# Reading a minibinder's interface with a Xanthomonadaceae sensor kinase

The starting design is a 68-residue minibinder that lays its first strand along a strand of its target, a hybrid sensor histidine kinase/response regulator from Xanthomonadaceae, possibly just one domain of it.

Target sequence: MPIAVPPFPRATGDAAAAIRARDWRGTVLGEPAQWPVALRCALELMLNSPESMYLVRGPELVFFHNDAYAPILGPRLHGAIGQPLRVLWADA

Starting binder: MIRPYVIDDDSFSLPITGRGDLEDKTAAMRRLLADTPYEIVDVERVPALAGDPDPYDAIFTARRRPAQ

The structures here are computed, so every effect on binding is a prediction rather than a measurement.

Binder residues L14 to T17 run beside target residues S52 to L55. The binder's F12, L14, L32 and Y38 cover a largely nonpolar target helix, while its Y5, L49 and D57 gather around target Y54. Each variant is made from the parent, the best design so far. Residues belong to the binder unless marked as the target's.

## T to A at position 17, A to N at position 28

Is the variant with A17 and N28 worse at binding the target than the parent?

Prediction: Yes, it is far worse.

Loop residue T17 hydrogen-bonds to target S52 in several ways. Alanine, lacking a hydroxyl, keeps only the bond between backbones and leaves target Y54. In the helix, N28 loses alanine's contact with target E51. Either change could be responsible.

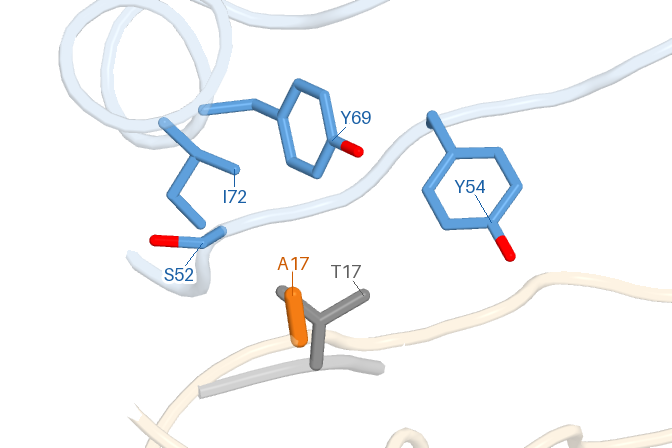
T to A at position 17, with the old side chain gray, the new one orange, and target S52, Y54, Y69 and I72 blue. Here and below, any dashes link polar atoms that lie close in one sampled model; the text counts only contacts that most of the models share.

## Y to V at position 5, D to W at position 52

Do V5 and W52 make this a better binder?

Prediction: No, a worse one.

Both sit in loops. Valine touches target L55 and V56 but loses tyrosine's hydrogen bond to target Y54. W52 stays on target I72 and reaches target S52, where T17 loses hydrogen bonds. The new packing may not repay these polar losses.

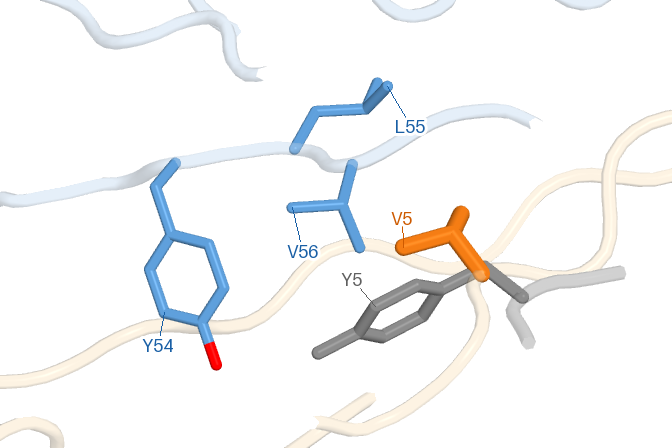
Y to V at position 5, with target Y54, L55 and V56.

## P to I at position 15, D to E at position 57

True or false: relative to the parent, I15 and E57 would favor binding to the target.

Prediction: True.

Proline has no backbone NH to donate. Isoleucine does, and the first strand gains a backbone hydrogen bond with target Y54. In the third strand, E57 touches and hydrogen-bonds to that tyrosine, as aspartate does. Better strand pairing is a plausible cause, though neither change is tested alone. Both carry forward.

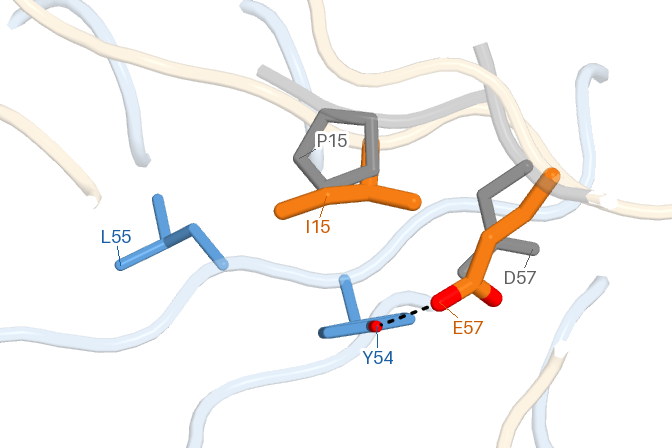
P to I at position 15 and D to E at position 57, with target Y54 and L55.

## I to V at position 15, L to A at position 49

Is the variant with V15 and A49 worse at binding than the parent?

Prediction: Yes, far worse.

Valine preserves the strand's contacts with target Y54. Loop residue L49 rests against target Y54, L85 and W89, none of which the short alanine holds. Uncovering that hydrophobic patch may be costly, and T17 also loses hydrogen bonds to target S52.

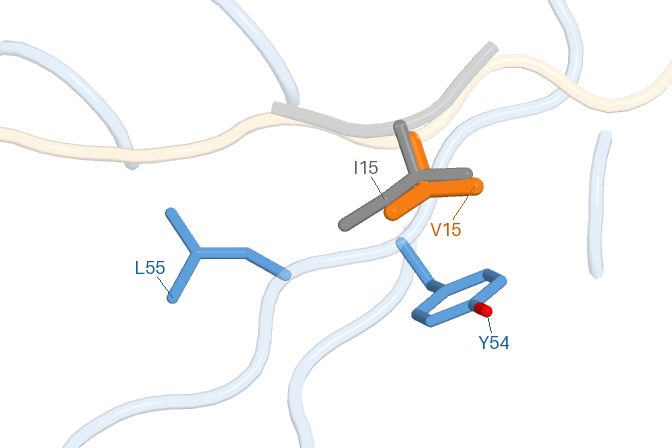
I to V at position 15, with target Y54 and L55.

## Y to V at position 5

With V5 alone, is the variant worse at binding the target than the parent?

Prediction: Yes, it is much worse.

In this parent, Y5 spans target V56 and L61, whereas valine reaches only the former. Farther along, L14 leaves target M53 and T17 loses bonds to target S52, suggesting that the ring helps seat the whole strand.

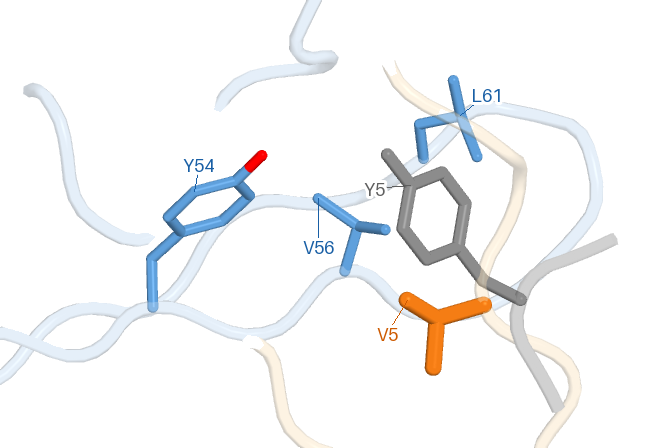
Y to V at position 5, with target Y54, V56 and L61.

## I to T at position 15, L to A at position 49

Do T15 and A49 make this a better binder?

Prediction: No, a worse one.

Threonine maintains the pairing with target Y54, while A49 again gives up the hydrophobic patch. The setback is smaller than when valine accompanies A49, a difference the contacts at position 15 do not explain.

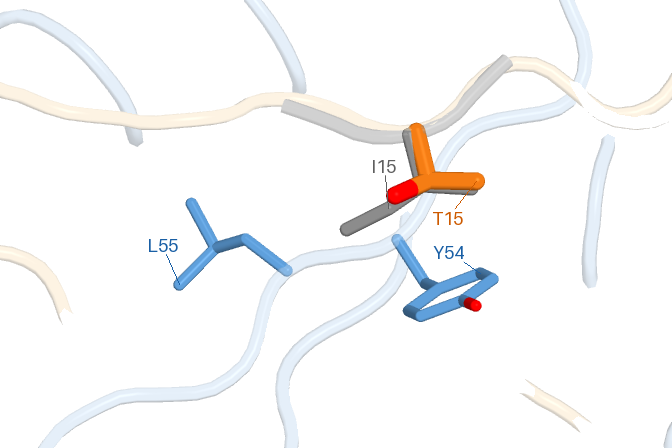
I to T at position 15, with target Y54 and L55.

## S to G at position 13

True or false: relative to the parent, G13 would favor binding.

Prediction: False; it would disfavor binding.

Both residues only graze target L55, so direct contact explains little. Flexible glycine may loosen the first strand, which would fit I7 losing target L39 and R57, and F12 losing target L45.

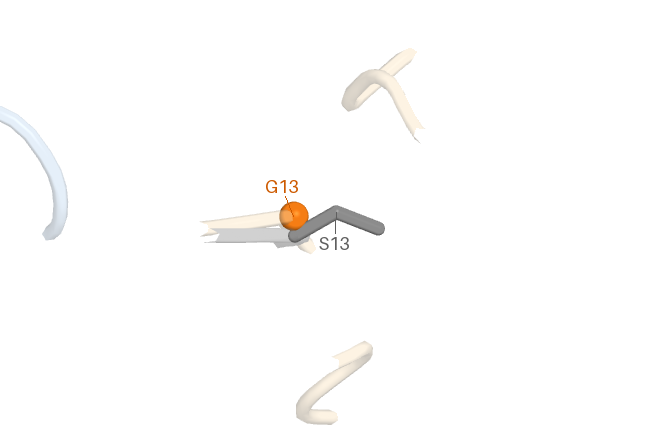
S to G at position 13, with no target residue close enough to draw.

## Y to V at position 5, I to V at position 15

Is this double-valine variant worse at binding than the parent?

Prediction: Yes, far worse.

V15 retains its backbone bond to target Y54, but V5 again falls short of target L61. The change at position 5 is very damaging alone, so this result need not implicate V15.

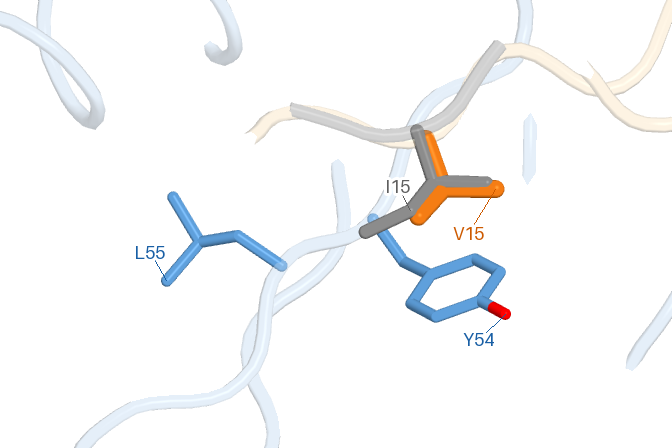
I to V at position 15, beside target Y54 and L55.

## D to I at position 52

Is the I52 variant worse at binding the target than the parent?

Prediction: Yes, it is worse.

Isoleucine might seem a natural partner for target I72, but aspartate already touches it, and no new partner comes within reach. Nearby, L49 loses target L85 while I2 gains it. Perhaps aspartate better supports this loop's shape.

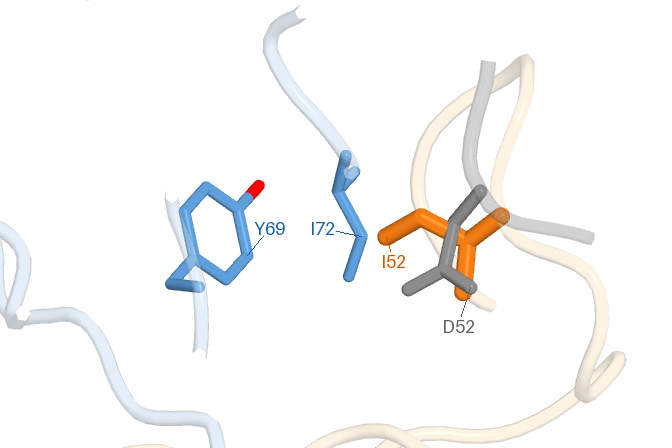
D to I at position 52, with target Y69 and I72.

## L to Q at position 14, L to K at position 32

Do Q14 and K32 make this a better binder?

Prediction: No, a worse one.

On the strand, Q14 adds a hydrogen bond to the backbone of target Y54 but loses target A42. On the helix, K32 keeps target L45 but loses target S49 and M53. Burying polar groups costs them their water, which this largely nonpolar surface probably cannot repay.

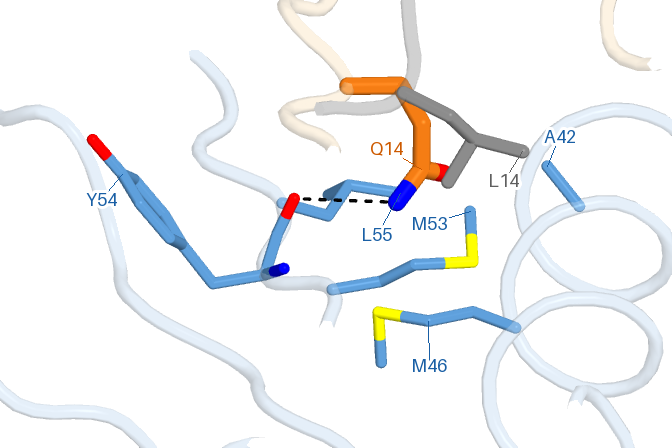
L to Q at position 14, with target A42, M46, M53, Y54 and L55.

## I to L at position 16

True or false: relative to the parent, L16 would favor binding to the target.

Prediction: True.

Both isomers lie against target M53 from the first strand, so the local contact does not explain the gain. The binder's opening loop shifts: R3 meets target L85, and Y5 moves from target V56 to target G58 and P59. This variant becomes the parent.

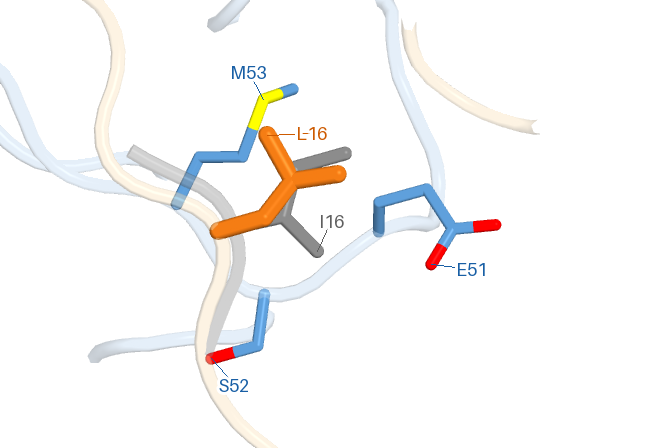
I to L at position 16, with target E51, S52 and M53.

## I to D at position 7, L to I at position 16

Is the variant with D7 and I16 worse at binding than the parent?

Prediction: No, it's better.

I7 only brushes the target's R57 to P59 stretch, whereas D7 settles against target P59. Position 16 returns to isoleucine, still on target M53. D7 is thus the only difference from the earlier I16 parent and earns the credit over that design, perhaps because a small polar residue suits this loop. This is the new parent.

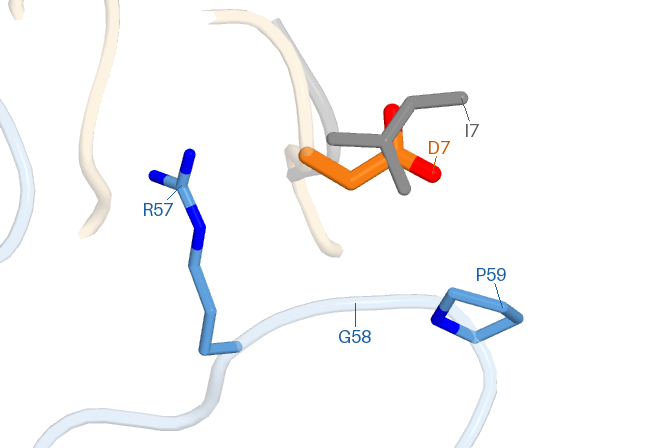
I to D at position 7, with target R57, G58 and P59.

## I to L at position 15, Y to Q at position 38

Is the variant with L15 and Q38 worse at binding the target than the parent?

Prediction: Yes, it is far worse.

L15 keeps both bond and packing with target Y54. On the second strand, Y38 covers target A38 and C41, while glutamine finds no lasting contact. Losing the ring may matter, as may leucine's weaker preference for strands.

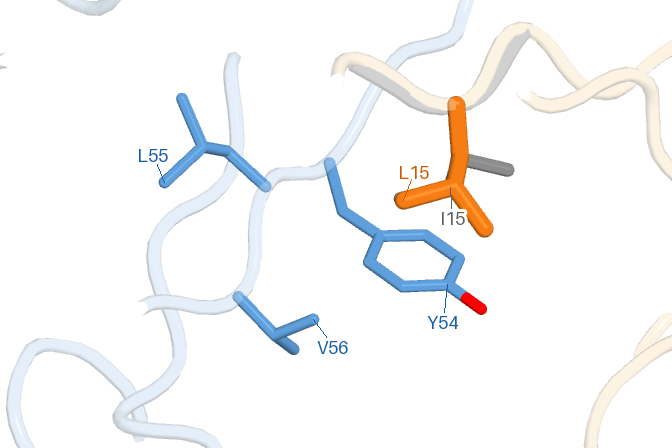
I to L at position 15, with target Y54, L55 and V56.

## D to N at position 7

Does N7 make this a better binder?

Prediction: No, a worse one.

Asparagine is similar in size but neutral. It leaves target P59 and merely skims target V56 and R57, while M1 and R3 lose target L85. The negative charge may help position the opening loop.

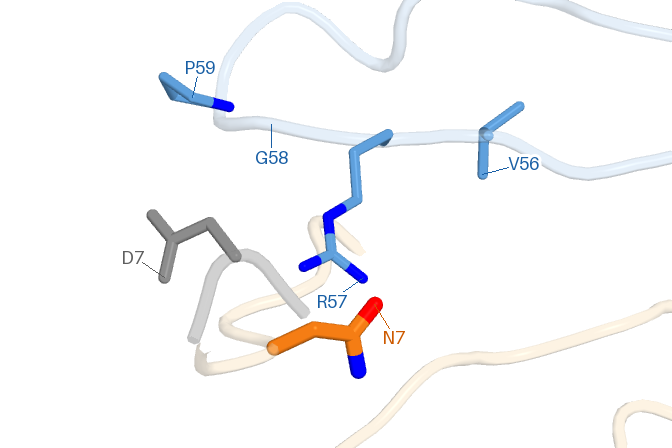
D to N at position 7, with target V56, R57, G58 and P59.

## V to D at position 6, A to K at position 50

True or false: relative to the parent, D6 and K50 would favor binding.

Prediction: False; they would disfavor it.

D6 loses valine's backbone hydrogen bond with target G58. K50 keeps a backbone bond to target W89 and reaches target A92, but drops the bond to target R76. Both side chains may disturb how their loops present the backbone.

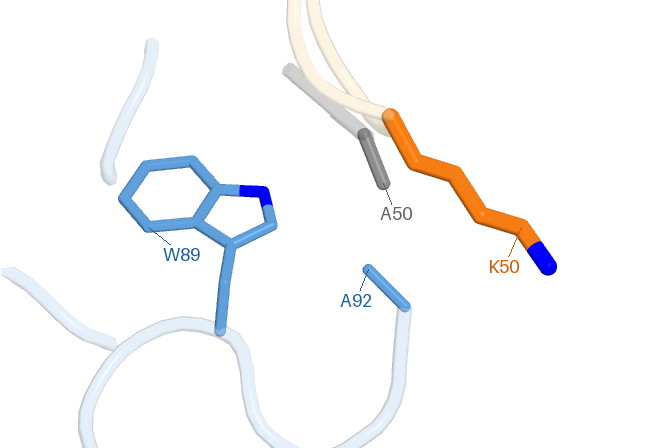
A to K at position 50, with target W89 and A92.

## M to E at position 1, A to W at position 50

Is the variant with E1 and W50 worse at binding than the parent?

Prediction: Yes, much worse.

M1 lies on target L85 and W89, a nonpolar surface that charged glutamate abandons. Bulky W50 touches target I72 and W89 but forfeits alanine's backbone bonds to target R76 and W89. Either loss could outweigh the added packing.

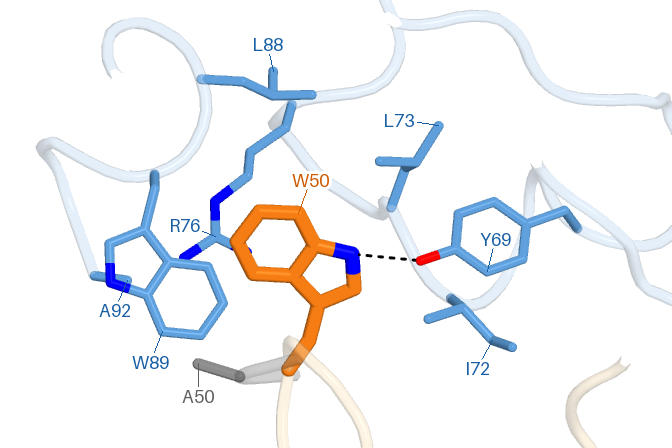
A to W at position 50, with target Y69, I72, L73, R76, L88, W89 and A92.

## S to G at position 11, A to V at position 28

Is the variant with G11 and V28 worse at binding the target than the parent?

Prediction: No, it is about equivalent.

Strand position 11 bonds to target R57 through the backbone, which glycine can also do. In the helix, valine touches target E51 just as alanine does. The parent stays.

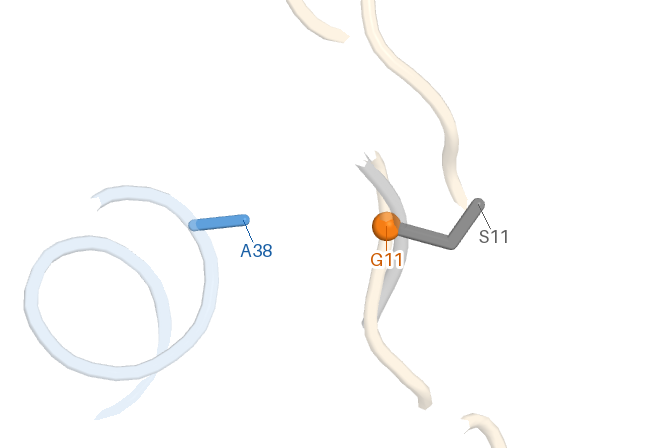
S to G at position 11, with target A38.

## V to I at position 6, E to R at position 57

Do these two changes make this a better binder?

Prediction: No, a far worse one.

I6 loses the backbone bond with target G58. The new arginine keeps glutamate's contacts with target Y54, but R3 loses its hydrogen bond there and M1 leaves target L85 and W89. The charge reversal, the larger residue at position 6, or both may displace the opening loop.

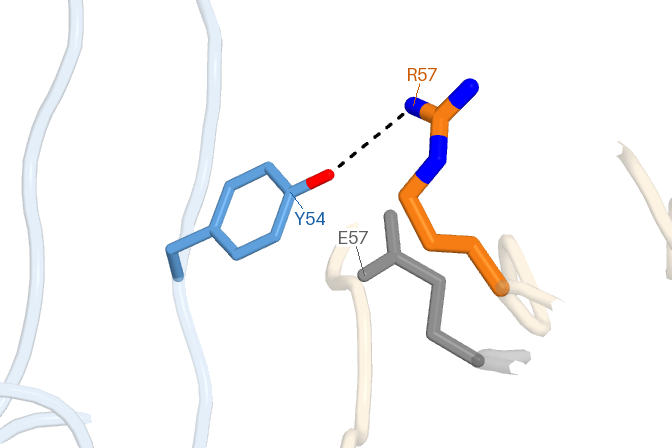
E to R at position 57, with target Y54.

## What does this target want from a binder?

The best design carries I to D at position 7, P to I at position 15 and D to E at position 57. It is predicted to bind far better than the starting design, and its interface is modeled with confidence.

Final binder: MIRPYVDDDDSFSLIITGRGDLEDKTAAMRRLLADTPYEIVDVERVPALAGDPDPYEAIFTARRRPAQ

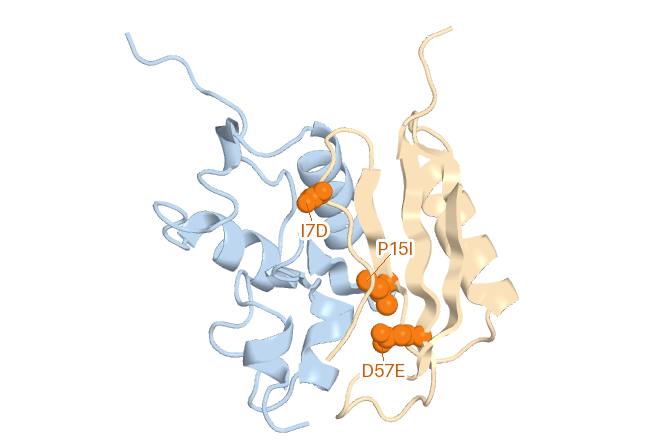
The final complex, with the target pale blue, the binder pale orange and side chains that differ from the start as orange spheres.

The predictions favor a binder strand paired with target S52 to Y54, with a backbone NH at position 15, as isoleucine supplies, and threonine's hydroxyl at 17. Around it they favor nonpolar and aromatic cover: L14 and L32 near target M53, Y38 on the target helix, Y5 by target L61, and M1 and L49 on target W89. Several of these preferences rest on paired changes and are less certain.

The models also favor acidic residues at 7, 52 and 57, with V6 and A50 preserving the loops' backbone bonds. They argue against glycine at 13, valine at 5, small or polar replacements on the hydrophobic patches, and bulk that adds packing at the expense of hydrogen bonds.